Changing a minibinder against an RsbRD N-terminal domain protein

The target is a bacterial protein annotated as RsbT co-antagonist protein RsbRD N-terminal domain-containing protein.

Target sequence: MSLEVLLAQRKNEIIKDWFDRVVETYPADTSTFLKNRKDPFANPVGSTTLQSLKSLYGELLKGLDEKAVISLLDPVIRIRAIQDFTPSQAVGFVFSLKKAIRHILNKELDRNRFEDELRLFEEQIDALSLIAFNIFVACREKIYQLEANEVKNRTFRAFERAGLVCERPEIEPEFRKFNP

Starting binder: SEEEKNKLTKEELIMAIYLKRQIKNSGDKKARKKLKEMLSGMTESKIAQLMFLMYPEEQKIIIEIVKEINQ

In silico complex, binder last:
Amino acid sequence: MSLEVLLAQRKNEIIKDWFDRVVETYPADTSTFLKNRKDPFANPVGSTTLQSLKSLYGELLKGLDEKAVISLLDPVIRIRAIQDFTPSQAVGFVFSLKKAIRHILNKELDRNRFEDELRLFEEQIDALSLIAFNIFVACREKIYQLEANEVKNRTFRAFERAGLVCERPEIEPEFRKFNP
Amino acid sequence: SEEEKNKLTKEELIMAIYLKRQIKNSGDKKARKKLKEMLSGMTESKIAQLMFLMYPEEQKIIIEIVKEINQ
Repeated sequence: MSLEVLLAQRKNEIIKDWFDRVVETYPADTSTFLKNRKDPFANPVGSTTLQSLKSLYGELLKGLDEKAVISLLDPVIRIRAIQDFTPSQAVGFVFSLKKAIRHILNKELDRNRFEDELRLFEEQIDALSLIAFNIFVACREKIYQLEANEVKNRTFRAFERAGLVCERPEIEPEFRKFNP
Repeated sequence: SEEEKNKLTKEELIMAIYLKRQIKNSGDKKARKKLKEMLSGMTESKIAQLMFLMYPEEQKIIIEIVKEINQ
């Protein structure tokens, strides 16, 4: 029996353990809500997280396809970037999959010599973490750019009201283009 | 305040990410209807902030819905 077959057989248990670890990065009251509220319109964070973890696990079993995993990671990472997590907090949930696998498969790993296969699979998890980091940085850069444009606009309006400037500073064109 | 009324909230952004994903993955008509309702209640400033934070393919679906609202 290969490690791949075992990972597929135990996927529901591993995904559940992984999901619990991910939502426990939130405060206890929030974690309880994320686990228990099943209506996705009331709980988009929990629903998005669980859906992405299920799909990510499936992709890792097939091998790492960078395009596919970016689309699956992206919603979870964007949510965590919005929620003021540090980079390590926002991305670190990917490493929790290593803990989930070792917890659920504890006995099978002890009885079988899977160390080399597991190490190779965990290298894919490491690669996934680096992809998550890039998504996080890109999202935070856009958020910071939006905030910087707000500061520029407030400063210009204050100076304009005081009669200190006659020209509007250059701002990001995307906001001007969104005028129906 | 006027600034808070026009500032995109974290909850609005998160919901938009979720709903757009459901539309993309399955063509979920309930998710599309919900996103249209949400966009209908937003100021132009909030929609502009949302568009800035979205990928081009996500922007396309938002633009389509905004055009329907304005018809």

Every structure and binding outcome here is a computed prediction, with nothing measured at the bench.

The first mutant, L13G/M51W/L53S, is a predicted loss against the starting binder. It strips a leucine side chain from the binder's second helix, while in the fourth it adds a bulky tryptophan and trades another leucine for a small, polar serine. Neither design settles into a reliable position on the target, so there are no contacts to explain the difference. The starting binder remains the incumbent, the best design so far.

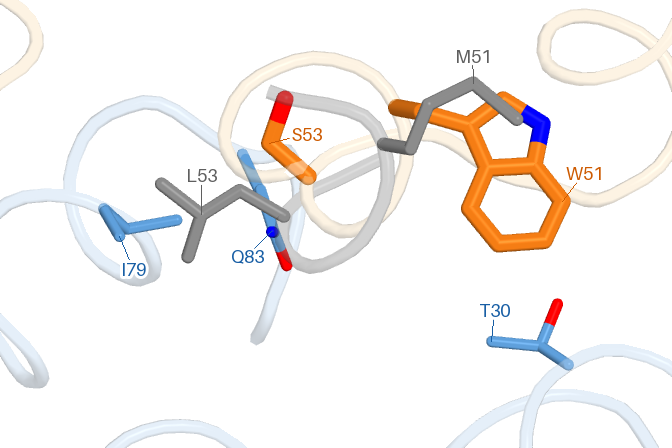
L53S and M51W near target Thr30, Ile79 and Gln83, with the old binder laid onto the new pose, old side chains in gray, new ones in orange and target residues in blue. Throughout, dashed lines are the polar contacts of just the one model drawn; the discussion ignores those that don't recur across predictions.

L13F/Y18F/Q22L also brings a predicted loss. All three changes make the second helix greasier, adding an aromatic ring, removing a hydroxyl and replacing an amide with hydrocarbon. The model still cannot place the binder with confidence, so this extra hydrophobicity is not enough to define a binding site.

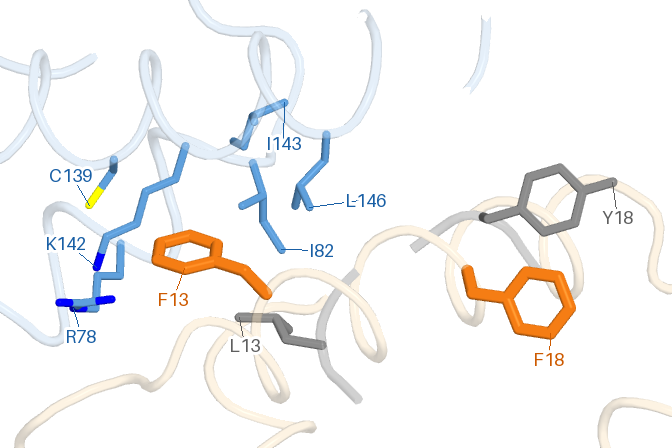
L13F and Y18F, with the old binder laid onto the new pose, shown with target Arg78, Ile82, Lys142, Ile143 and Leu146.

A48G, on its own, yields a large predicted gain. The binder now takes up a well-defined position, although Gly48, in its fourth helix, makes no consistent contact with the target. Removing a methyl group may let this helix sit closer to the target or adjust its shape, but the contacts do not show the cause. This mutant becomes the incumbent.

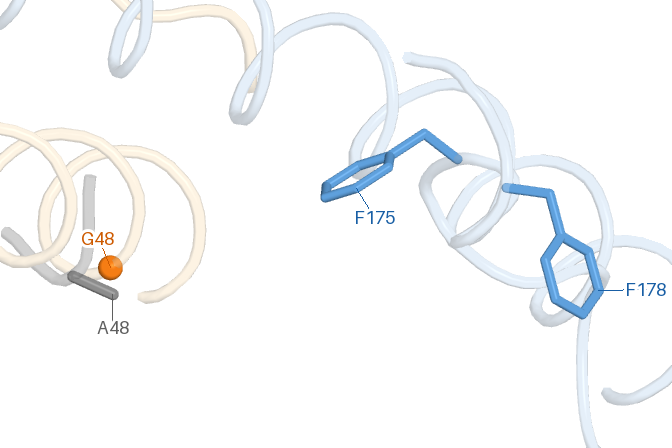
A48G with target Phe175 and Phe178.

With I14Y/F52N/Y55Q comes a large predicted loss, and the binder no longer docks reliably. In the incumbent, binder Ile14 nestles against target Ile79, Ile82 and Gln83. Binder Phe52 lies against target Lys142, Gln145 and Leu146, with a backbone hydrogen bond to Lys142. Tyr55, in a binder loop, rests against target Asp74 and Arg78 and hydrogen-bonds to the aspartate.

Tyrosine may be too large for the space Ile14 fills, and the two amides cannot supply the broad surfaces of the rings they replace. Any of these changes could be responsible.

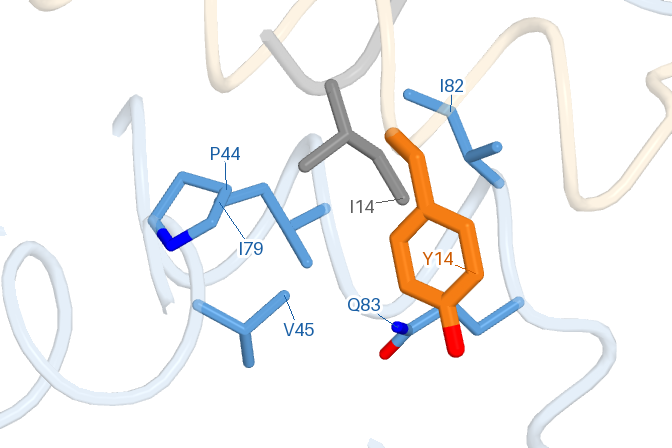
I14Y, laid onto the incumbent's pose, among target Pro44, Val45, Ile79, Ile82 and Gln83.

R21T/K30E/G48A is a large predicted loss as well, again with no dependable pose. Binder Arg21, in the second helix, had hydrogen-bonded to target Ser52 and the backbone of Thr48 while touching Pro75, and threonine is too short to reproduce that reach. Binder Lys30, in the third helix, had leaned on target Phe41. Restoring Ala48 undoes the change that first produced a pose, which makes it a natural suspect, though this mutant cannot separate the three.

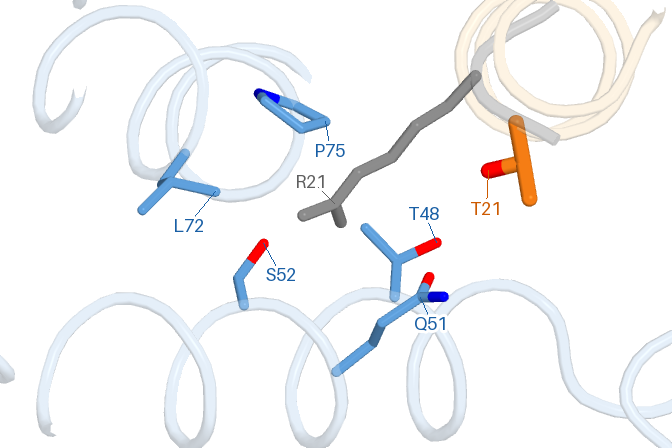
R21T, laid onto the incumbent's pose, with target Thr48, Gln51, Ser52 and Pro75.

Taken alone, K30E produces a large predicted loss. The binder's Lys30 contact with target Phe41 gives way to an uncertain placement of the whole chain. Reversing the charge is therefore enough to upset this incumbent, although one contact with an uncharged ring does not explain why. It also means the previous loss cannot be pinned on Ala48.

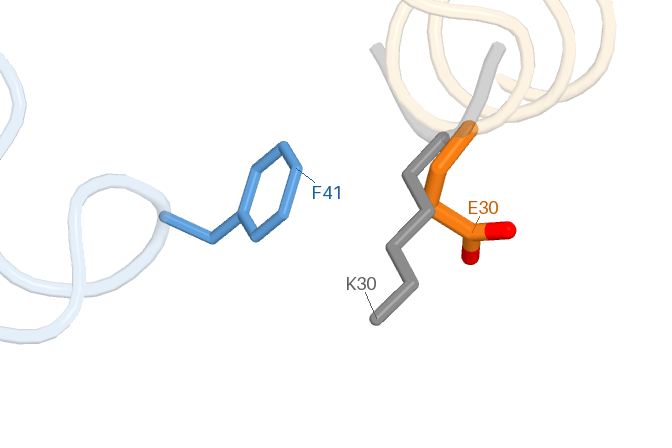
K30E beside target Phe41.

The next mutant, R21T/N25D/K30E, delivers a predicted gain. Binder Thr21 gives up the arginine's hydrogen bonds but still touches target Pro75, a nonpolar ring that suits its methyl group. Where Asn25 had no lasting contact, binder Asp25 forms a hydrogen bond to target Gln51, whose amide is a good donor for a carboxylate. Binder Glu30 lies against target Phe41, as the lysine did.

The same K30E that was costly alone is thus accommodated alongside two changes in the second helix. The new hydrogen bond may help, but N25D is not tested by itself. All three changes enter the incumbent.

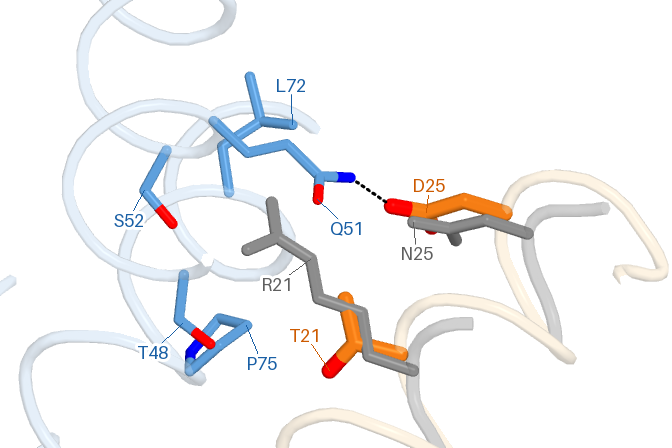
R21T and N25D with target Thr48, Gln51, Ser52 and Pro75.

For K10M/Y18F/Q22E, the result is a large predicted loss. Binder Lys10 had touched target Ile82 and formed a salt bridge with Asp84, which methionine cannot make. Binder Tyr18 had spread across target Pro40, Phe41, Pro44 and Ser47, and binder Gln22 had hydrogen-bonded to target Gln51. Phenylalanine keeps the ring but drops the hydroxyl, while glutamate puts another negative charge a helical turn from the binder's Asp25. No trustworthy pose survives, and the blame cannot be divided.

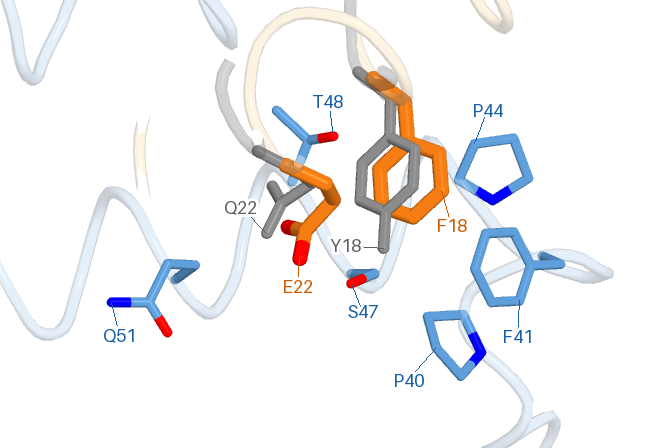
Y18F and Q22E with target Pro40, Phe41, Pro44, Ser47 and Gln51.

A large predicted loss follows from K20Y/D25N/E58M, which also leaves the binder without a settled position. Binder Lys20 and Glu58 had both faced the target's Asp74 and Arg78, the lysine forming a salt bridge with Asp74 and the glutamate with Arg78, each also close to a charge of its own sign. The mutant removes both bridges and reverts Asp25, the partner of target Gln51. Losing so much polar pairing at once may be the problem, or the tyrosine may simply be too bulky here.

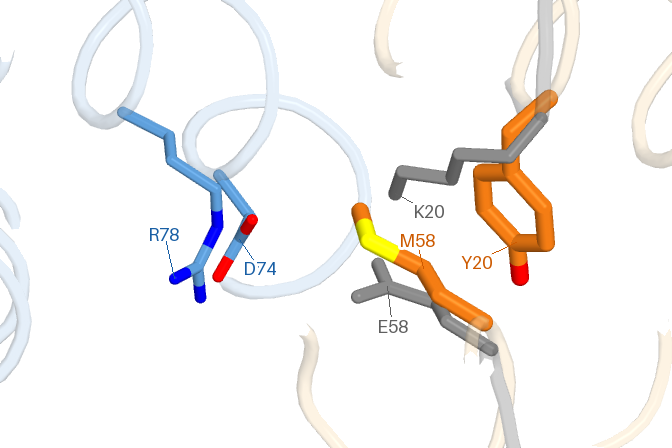
E58M and K20Y near target Asp74 and Arg78.

L13R/L19F/Q22I ends in a large predicted loss, with the docking again uncertain. In the incumbent, binder Leu13 meets target Ile82, Leu19 meets target Phe41, and Gln22 bonds to target Gln51. Arginine brings a charge to a hydrophobic contact, phenylalanine demands more room, and isoleucine has no side-chain group for hydrogen bonding. Each is a plausible cost, and none is isolated.

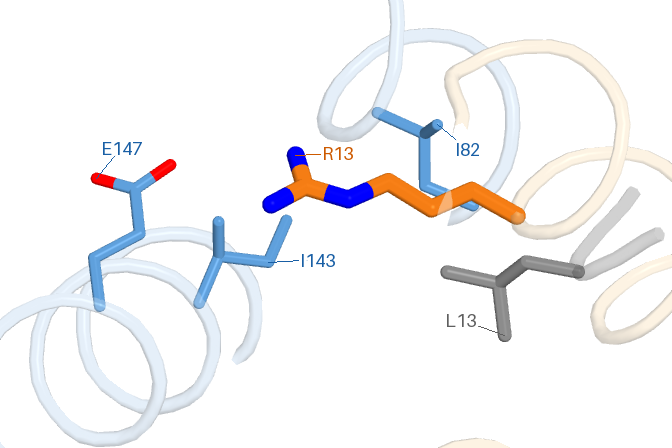
L13R, laid onto the incumbent's pose, with target Ile82, Ile143 and Glu147.

K33A leaves the prediction essentially unchanged. Neither lysine nor alanine at this position in the binder's third helix stays in touch with the target, so there is little at the interface to gain or lose. The incumbent stays as it is.

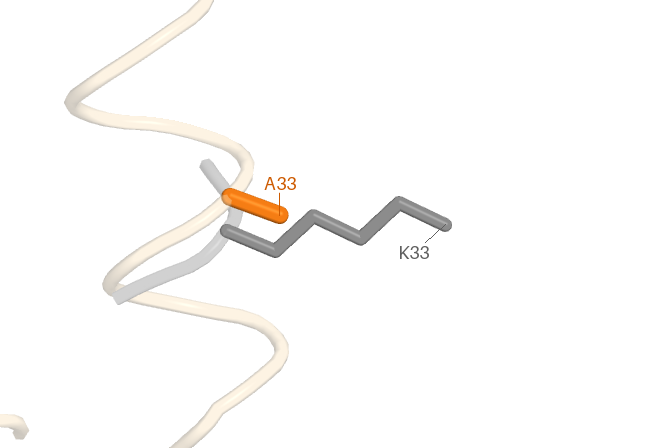
K33A, with no target residue close enough to be drawn.

Combining it with two other changes, as L19A/K33A/K67R, gives a predicted gain. Binder Leu19 had touched target Phe41, and the smaller alanine lets that contact go. Positions 33 and 67, the latter in the binder's fifth helix, have no regular target partner before or after. Since K33A was neutral alone, the benefit probably involves L19A, K67R or the combination. A smaller residue at 19 might ease the fit around Phe41, but the contacts do not establish that. All three changes are carried forward.

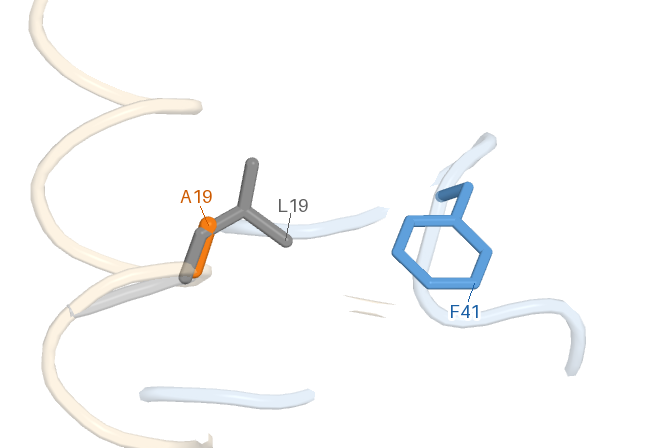
L19A beside target Phe41.

I14L/Q49L/L53K causes a large predicted loss and leaves no convincing pose. Binder Ile14 had fitted against target Pro44, Val45 and Ile79, and binder Gln49 against target Leu146. Binder Leu53 had contacted target Lys142, Ile143 and Leu146, with a backbone hydrogen bond to Arg78.

Lysine at 53 looks the least comfortable, since it brings a positive charge to a largely hydrophobic patch bordered by two basic target residues. Still, leucine branches differently from isoleucine and could spoil a snug fit at 14, and Q49L may contribute too.

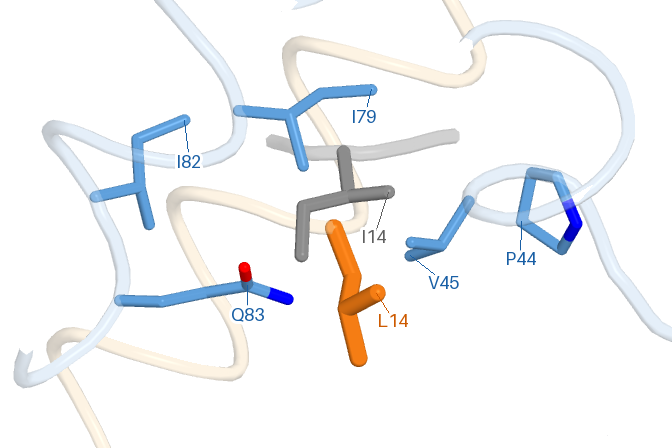
I14L, laid onto the incumbent's pose, among target Pro44, Val45, Ile79, Ile82 and Gln83.

From K5R/E11D/K20L comes a large predicted gain. The changes at binder positions 5 and 11 preserve charge, and neither site engages the target before or after. In the incumbent, binder Lys20 sits near the like charge of target Arg78, whereas Leu20 is neutral and makes no persistent contact.

Relief of that repulsion is a reasonable guess, but an incomplete one. Binder Lys24 now approaches Arg78 instead, binder Ile17 loses its contact with target Ile79, and the backbone bond from binder Leu53 to Arg78 disappears. The earlier mutant containing K20Y also removed this charge and fared poorly, so context or side-chain shape probably matters. The three changes join the incumbent together.

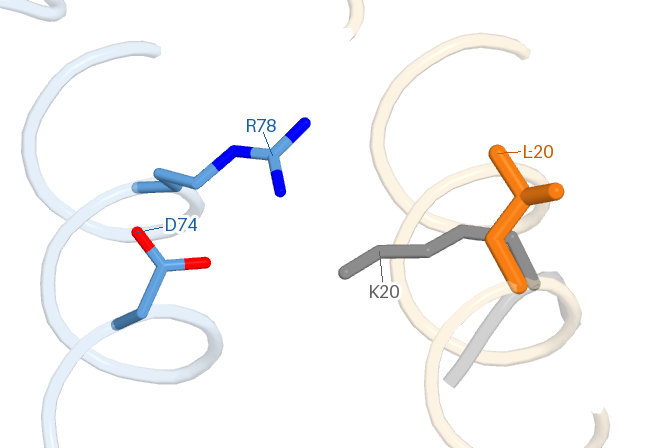
K20L near target Asp74 and Arg78.

K7R/I47A/Q49M registers a predicted loss. In the binder's fourth helix, Ala47 picks up a contact with target Phe178 that Ile47 lacked, and Met49 keeps the glutamine's contact with target Leu146 while also reaching Glu150. In a binder loop, however, Lys7 had only grazed target Glu150, and Arg7 ends up near target Arg154. That repulsion may outweigh the added packing, or trimming Ile47 may weaken the binder's own fold. Added contacts do not guarantee a better prediction.

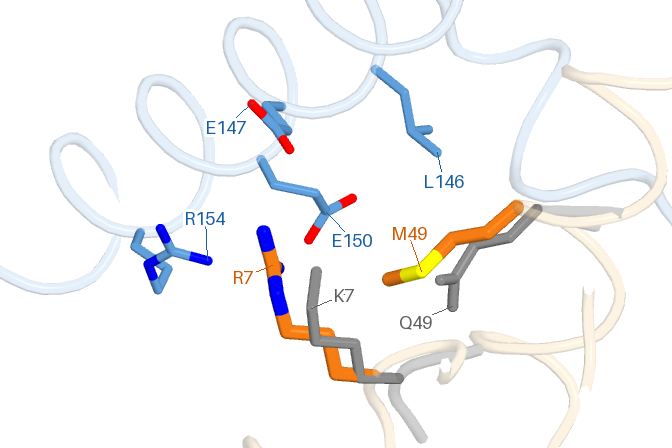
Q49M and K7R with target Leu146, Glu147, Glu150 and Arg154.

The best design overall is therefore the incumbent formed by K5R/E11D/K20L. Relative to the start it carries K5R/E11D/L19A/K20L/R21T/N25D/K30E/K33A/A48G/K67R, which together give a large predicted gain and a confidently modelled interface.

Final binder: SEEERNKLTKDELIMAIYALTQIKDSGDKEARAKLKEMLSGMTESKIGQLMFLMYPEEQKIIIEIVREINQ

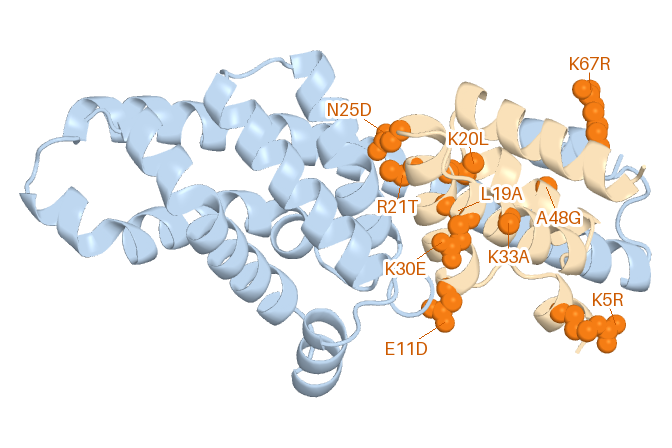
The final complex, with the target in pale blue, the binder in pale orange and the side chains that differ from the start as orange spheres.

For this target, the predictions favor two mostly hydrophobic binder surfaces. On the second helix, Leu13 and Ile14 cover target Ile82, with Ile14 also reaching Pro44, Val45 and Ile79. Met15 and Tyr18 lie over target Phe41 and Pro44, while Ile17 and Thr21 meet target Pro75. On the fourth helix, aromatic Phe52 and aliphatic Leu53 cover target Lys142 and Leu146, and Met51 reaches target Phe178. Glycine is favored at binder position 48, the only change shown to give a predicted gain by itself.

Around these surfaces, the models favor matched polar partners: binder Lys10 for target Asp84, Tyr55 for target Asp74, and Glu58 for target Arg78. They also accommodate a small residue at binder position 19 and leucine at 20, while Glu30 is favored only in combination with other changes.

The things to avoid come mostly from grouped changes, so they are tentative. The predictions disfavor mutants that put charge at binder positions 13 or 53, reshape Ile14, replace the rings at 52 and 55 with amides, remove the salt bridges at 10 and 58, or bring an arginine up against target Arg154.